Researcher: The target is a bacterial HicB-like antitoxin domain protein: MSDYQFTVVIEPDEEGFHAYVPALPGCHTFGATVEEARTNIIEAMELHIESMKEDGESVPVEREPVFITRLSVPLAV

The starting binder is a 117-residue nanobody: EVQLVESGGGLVQPGGSLTLSCAASGFTVSDYFMAWYRQAPGKKRELVAYILPDGKTLYMKSVKGRFTISRDNAKNSVYLQMNSLRAEDTAVYYCAAWDEVRPQPYWGQGTLVTVSS

The predicted pose of the binder on its target:
Amino acid sequence: MSDYQFTVVIEPDEEGFHAYVPALPGCHTFGATVEEARTNIIEAMELHIESMKEDGESVPVEREPVFITRLSVPLAV
Amino acid sequence: EVQLVESGGGLVQPGGSLTLSCAASGFTVSDYFMAWYRQAPGKKRELVAYILPDGKTLYMKSVKGRFTISRDNAKNSVYLQMNSLRAEDTAVYYCAAWDEVRPQPYWGQGTLVTVSS
């Protein structure tokens, strides 16, 4: 059994959390909590991937790791 | 200023059909990702169907083949045609919209669908 792996971004907003999948354009969702957004984006990914497979489309593969970091910029005030 | 107004809910017998409407104002439906969600009592809100800006449609497996999402750009509206309704389809149905610039979704107030004999 093979599973697809994708980077998911979940970001807070004023009314909860939105989520999207950078490798799957149009795969976006929302949840009132982080866990709801996580559950909803998994469901959205399954639908997008199944639709691609049914249509004979190639499912995108993330080939390289994504690195996220925080950097300090010293600024004179 | 953005509004989504669902209508068309009601009581229907098992095996029956019902069409839900979602009238949008404050944005153009073809520029947005549009979806129907539903929430049965005591359950989490779950995705039913998507329509993407390019018109591609996606369906949850439990409704695929029975439900059809569509869009009428002239009326700025999205629809859910529900056929072969079952008791487990009983829920409040919500229209949702978002775009790439503002991923915070807008929700309608919901419309109740009851499938019962």

What is the site like?

Modeller: The target offers strands bearing H18, Y20, H28 and F30, loops containing D13, E14, P25 and G26, and a helical stretch with L47, H48, S51 and several acidic residues. Numbering is sequential along each chain, not by antibody convention. All structures and outcomes here are computed, not measured.

Researcher: The first trial is K56V in the binder's CDR2. The start has no reliable pose, so the lysine's contacts are unknown. Does this mutation weaken predicted binding?

Modeller: Yes, it is predicted to be weaker. The variant cannot be placed reliably either, so contacts offer no explanation.

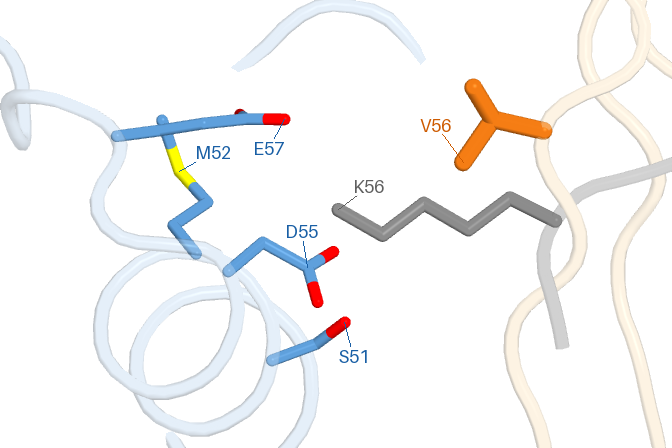
K56V near target S51, M52, D55 and E57, with the old side chain gray, the new one orange and target residues blue. Here and below, any dashes link polar atoms that lie close in one sampled model; a bond that most other predictions lack is treated as absent in the text.

Researcher: Is P105A, replacing a CDR3 proline whose partners are unknown, expected to enhance or reduce affinity?

Modeller: It is expected to do neither. The pose stays uncertain, and simply removing the proline ring appears insufficient.

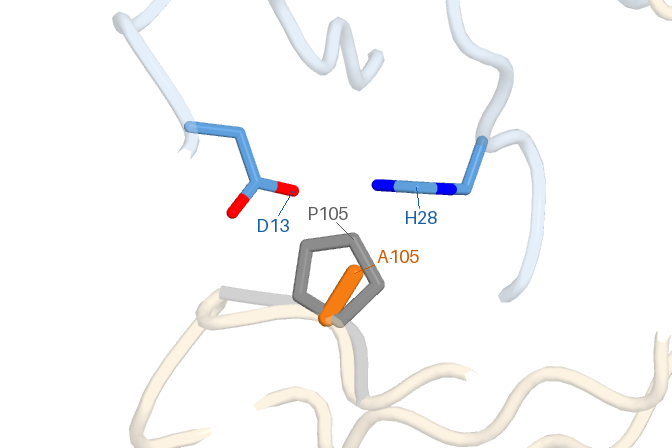
P105A near target D13 and H28, with the old binder overlaid on the new pose.

Researcher: F33W enlarges a CDR1 aromatic, also without known contacts. Tell me plainly whether it helps or harms.

Modeller: It harms predicted binding. Without a trustworthy pose, the reason remains open.

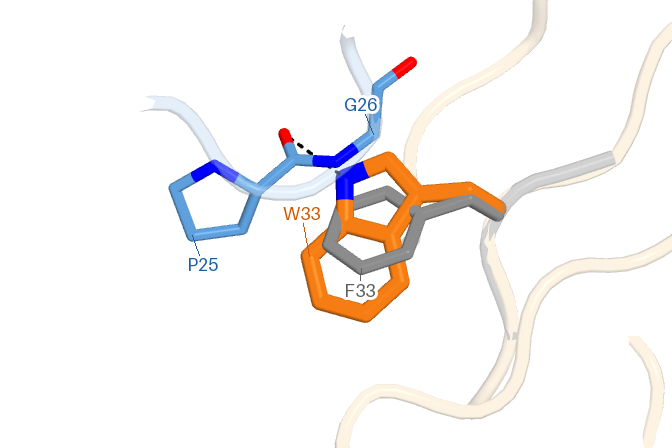
F33W near target P25 and G26, with the old binder overlaid on the new pose.

Researcher: Q104N shortens a CDR3 amide whose placement is uncertain. Does modelled binding survive intact?

Modeller: Yes, it is predicted to be about the same. The asparagine rests against target H18, but the start remains the best design so far.

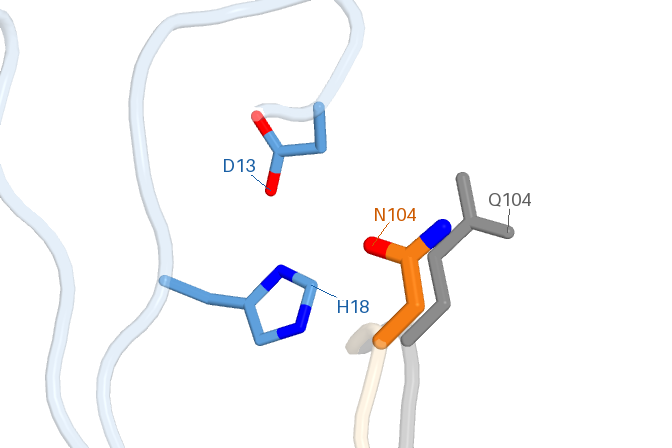
Q104N near target D13 and H18, with the old binder overlaid on the new pose.

Researcher: Y50E and L58Y in CDR2 come with Q104G, all at positions without established contacts. Would swapping to this variant improve our hit?

Modeller: No, it is predicted to be a lateral change. No dependable pose emerges, and the individual effects cannot be separated.

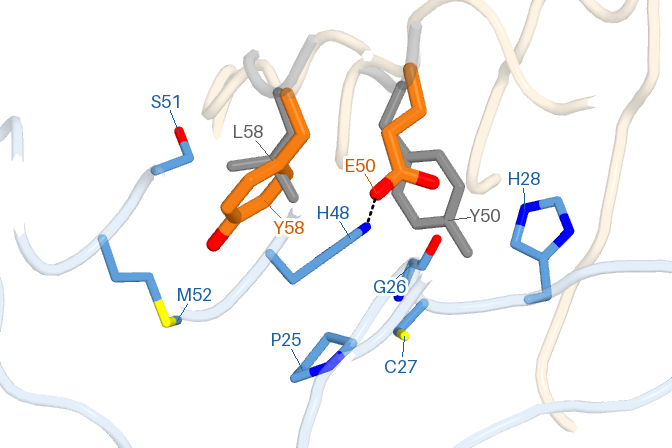
Y50E and L58Y near target G26, H28, H48 and S51, with the old binder overlaid on the new pose.

Researcher: Q104K puts a positive charge in place of that same glutamine. Does it make a weaker binder?

Modeller: No, a stronger one is predicted, and Q104K is carried forward. The lysine lies against target H18. Asparagine does too, without benefit, so the gain may come from charge attraction to nearby target D13 and E14.

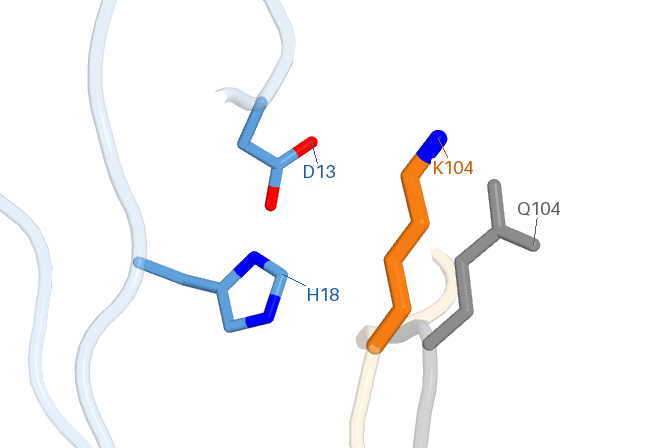
Q104K near target D13 and H18, with the old binder overlaid on the new pose.

Researcher: In that design, binder P105 touches target H18 and H28. Is P105L expected to enhance or reduce affinity?

Modeller: It is expected to enhance it greatly, and joins the best design so far. Leucine contacts target H28 and F30, and its backbone hydrogen-bonds to target D13. Binder W98 gains contact with target H18 and Y20, although binder Y37 and W107 lose hydrogen bonds. Unlike proline, leucine has a backbone NH to donate. Since alanine changes little in the starting design, the larger hydrophobic side chain probably matters too.

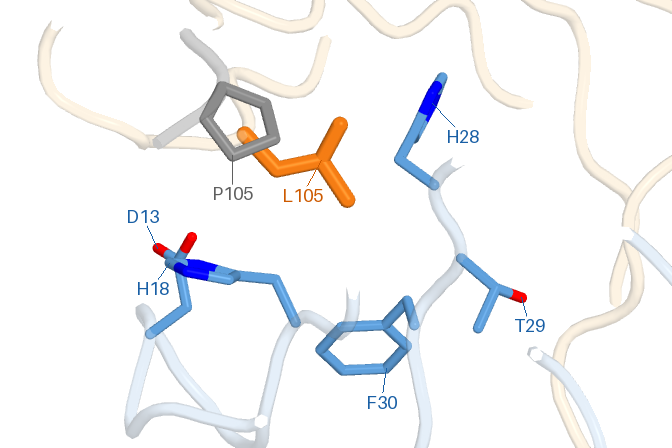
P105L among target D13, H18, H28, T29 and F30.

Researcher: Binder P103, in CDR3, sits against target Y20. Does P103E help or harm?

Modeller: It harms predicted binding badly. Glutamate keeps that contact and hydrogen-bonds to the tyrosine, but approaches the likewise negative target E11. Binder K104 and L105 lose their bonds to target D13. Charge repulsion and a less constrained loop may both contribute.

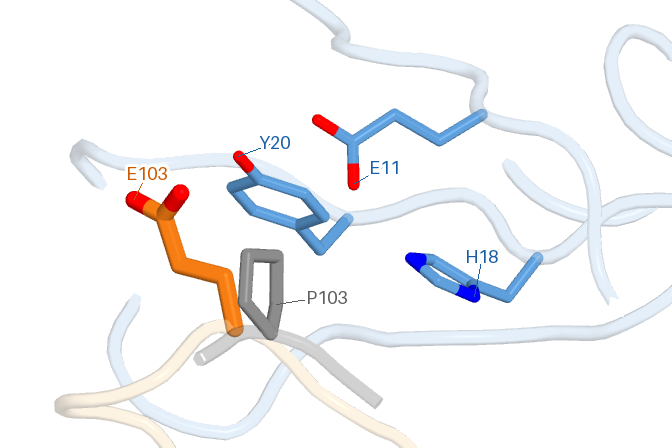
P103E beside target E11, H18 and Y20.

Researcher: Binder L58 contacts target L47 and H48, its CDR2 neighbour Y59 grazes target L47, and W98 in CDR3 meets target H18, Y20 and H28. Does binding survive L58D, Y59F and W98Y together?

Modeller: No, it is predicted to weaken sharply, and the pose becomes unreliable. A charge at a hydrophobic contact and a smaller ring against the strands are both plausible causes, but this trial isolates neither.

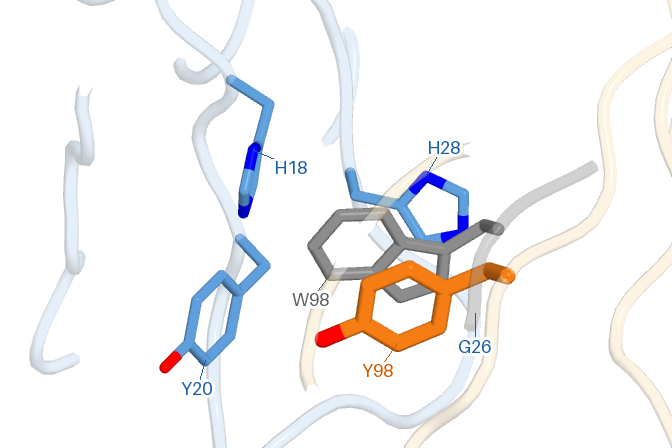
W98Y near target H18, Y20, G26 and H28.

Researcher: Binder F33 touches target P25 and G26, binder L58 meets the helix, and binder K104 forms salt bridges with target D13 and E14. Would adopting F33D, L58R and K104R improve our hit?

Modeller: No, a large setback is predicted. The aspartate hydrogen-bonds to target H28 and binder R58 to target S51, but binder R104 only brushes the acidic loop. Binder Y50 also loses its hold on target H28 and L47. The losses seem to outweigh the new bonds, though no single mutation can be blamed.

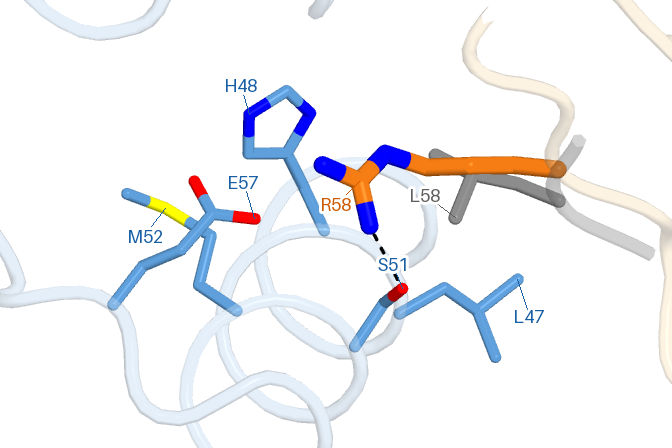
L58R near target L47, H48, S51, M52 and E57.

Researcher: W98I alone replaces the tryptophan spanning target H18, Y20 and H28. Does it make a weaker binder?

Modeller: Yes, far weaker in the predictions. Isoleucine keeps only target H28, and binder K104 and L105 let go of target D13. The broad indole probably covers this aromatic patch and supports the loop in a way a small branched chain cannot.

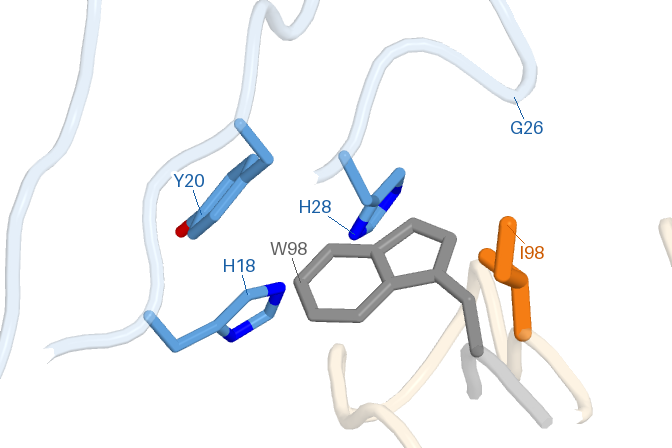
W98I near target H18, Y20, G26 and H28.

Researcher: P103Y puts an aromatic ring where proline meets target Y20. Is it expected to be affinity-enhancing or affinity-reducing?

Modeller: It is expected to be reducing. Tyrosine retains the contact and adds a backbone hydrogen bond to target H18, yet CDR3 loses its links to target D13 and F30. Glutamate costs the same links, suggesting that proline's rigidity positions its neighbours.

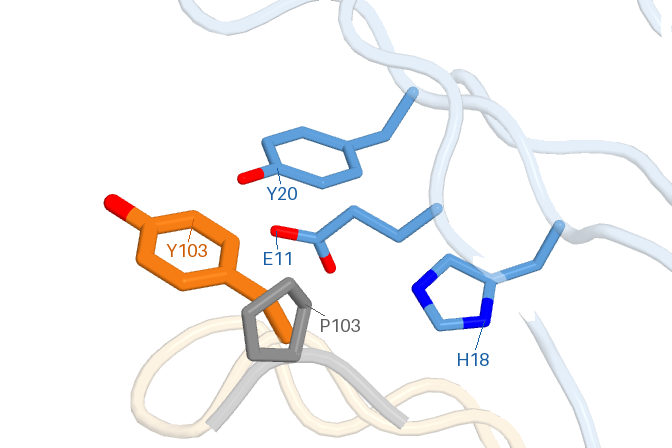
P103Y beside target E11, H18 and Y20.

Researcher: F33V, L58V and Y59S shrink the residues lying against target P25 and G26, contacting target L47 and H48, and grazing target L47, respectively. Plainly, does the combination help or harm?

Modeller: It helps predicted binding, and all three mutations are kept. Binder V33 skims target G26 and H28, binder V58 keeps the helix contacts, and binder S59 remains peripheral. Binder Y50 gains contact with target G26 and C27 while losing target L47 and a hydrogen bond to the backbone of target H28. Binder Y37 reaches target F30. Smaller side chains may let the surfaces settle differently.

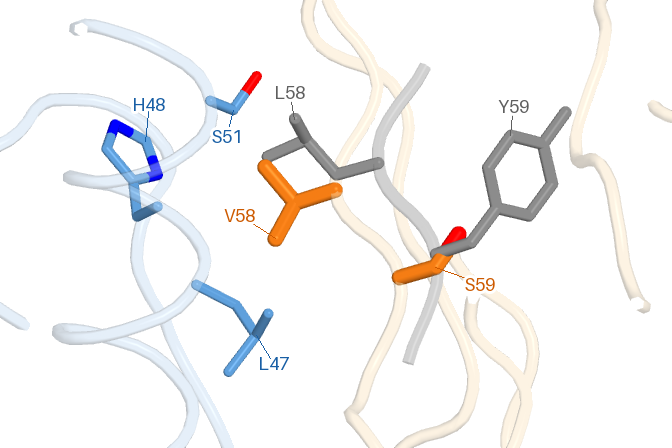
L58V and Y59S beside target L47, H48 and S51.

Researcher: Binder Y50 now lies along target G26, C27 and H28 and hydrogen-bonds to target H48. Does binding survive Y50L intact?

Modeller: No, modelled binding weakens. Leucine touches only target H48, and binder T57 and M60 lose helix contacts. In this pose, tyrosine's ring and hydroxyl seem to bridge the target's loop and helix, although the earlier trial containing Y50E shows no net cost in the poorly placed start.

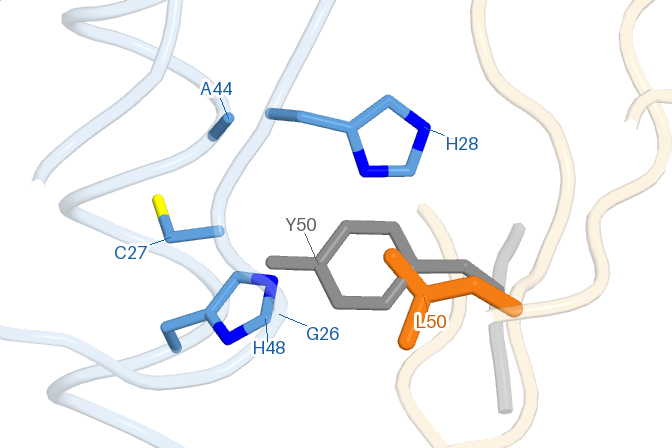
Y50L among target G26, C27, H28, A44 and H48.

Researcher: Binder L105 contacts target F30 and bonds through its backbone to target D13. Would swapping the best design so far for the L105Y variant improve our hit?

Modeller: No, the prediction is a major setback. Tyrosine keeps both interactions, touches target H18 and H28, and hydrogen-bonds to target H28 and the backbone of target T29. These contacts do not explain the result. Accommodating a bulkier, more polar side chain may be costly.

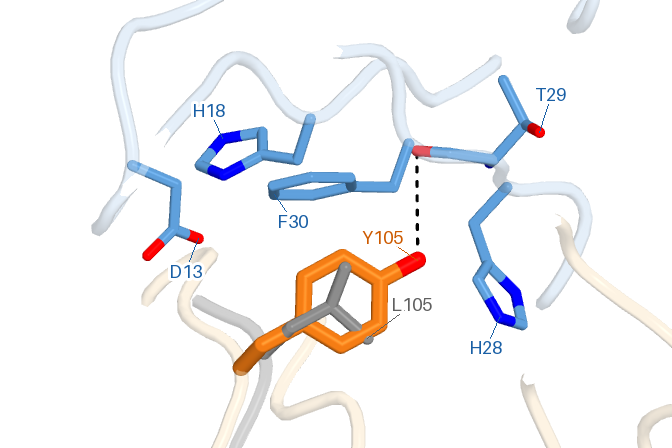
L105Y among target D13, H18, H28, T29 and F30.

Researcher: V58L restores leucine where valine meets target L47 and H48. Does it make a weaker binder?

Modeller: Yes, weaker binding is predicted. Leucine touches the same residues, but binder Y50 leaves target G26 and C27, and binder T57 loses its backbone hydrogen bond to target S51. This isolates a contribution from valine, whose shorter side chain probably lets CDR2 sit closer.

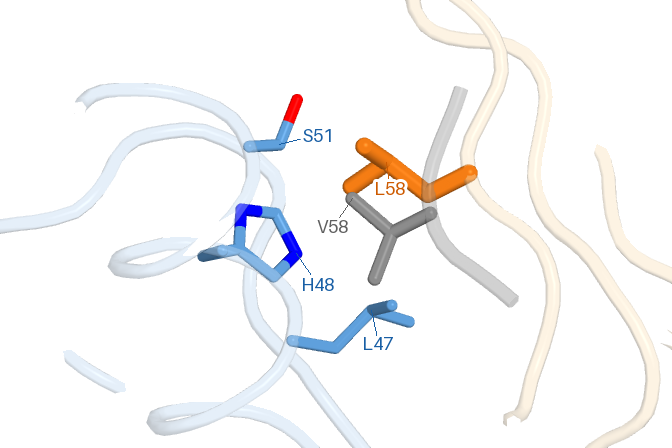
V58L beside target L47, H48 and S51.

Researcher: L105P restores proline where leucine engages target D13 and F30. Is that expected to enhance or reduce affinity?

Modeller: It is expected to reduce it greatly. Proline loses both interactions and only skirts target D13 and H18, while binder W98, E100 and P103 also shed contacts. This fits a need for both a backbone donor and a suitably sized hydrophobic side chain.

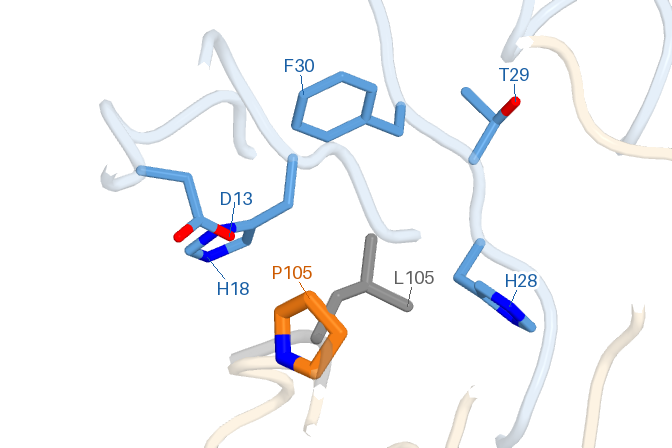
L105P among target D13, H18, H28, T29 and F30.

Researcher: Which design comes out best overall?

Modeller: The one carrying F33V, L58V, Y59S, Q104K and P105L. It has a confidently modelled interface and is predicted to bind far better than the start.

Its sequence is: EVQLVESGGGLVQPGGSLTLSCAASGFTVSDYVMAWYRQAPGKKRELVAYILPDGKTVSMKSVKGRFTISRDNAKNSVYLQMNSLRAEDTAVYYCAAWDEVRPKLYWGQGTLVTVSS

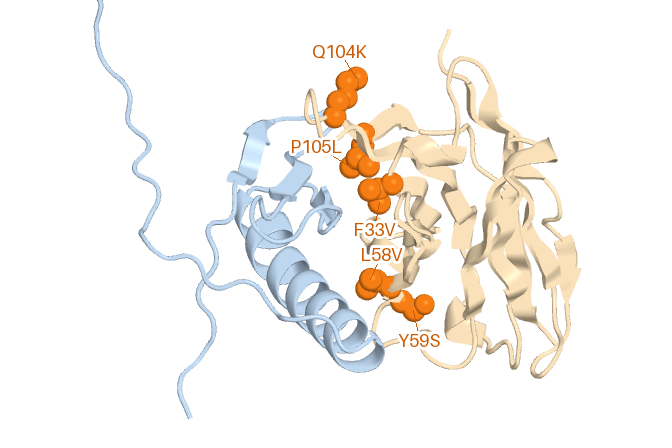
The final complex, with the target pale blue, the binder pale orange and the side chains that differ from the start as orange spheres.

Researcher: What does this target want from a binder?

Modeller: The predictions favor a CDR3 fitted to the aromatic strands and acidic loop. That means tryptophan at 98 across target H18, Y20 and H28, proline at 103 apparently holding the loop's shape, and lysine at 104 pairing with target D13. At 105, leucine meets target F30 while its backbone bonds to target D13.

In CDR2, they favor tyrosine at 50 between the target's loop and helix, and compact valine at 58 against target L47 and H48. Binder K56 is worth retaining, and forms salt bridges with target D55 and E57 in the final model. Small residues at binder 33 and 59 are accepted, but their separate value is unknown. Framework M60 and K64 also engage the helix, though no trial varies them.

The predictions argue against shrinking binder 98, replacing binder P103, especially with an acid near target E11, or placing proline or tyrosine at binder 105. Extra contacts at one residue are a poor guide, particularly when its neighbours lose theirs.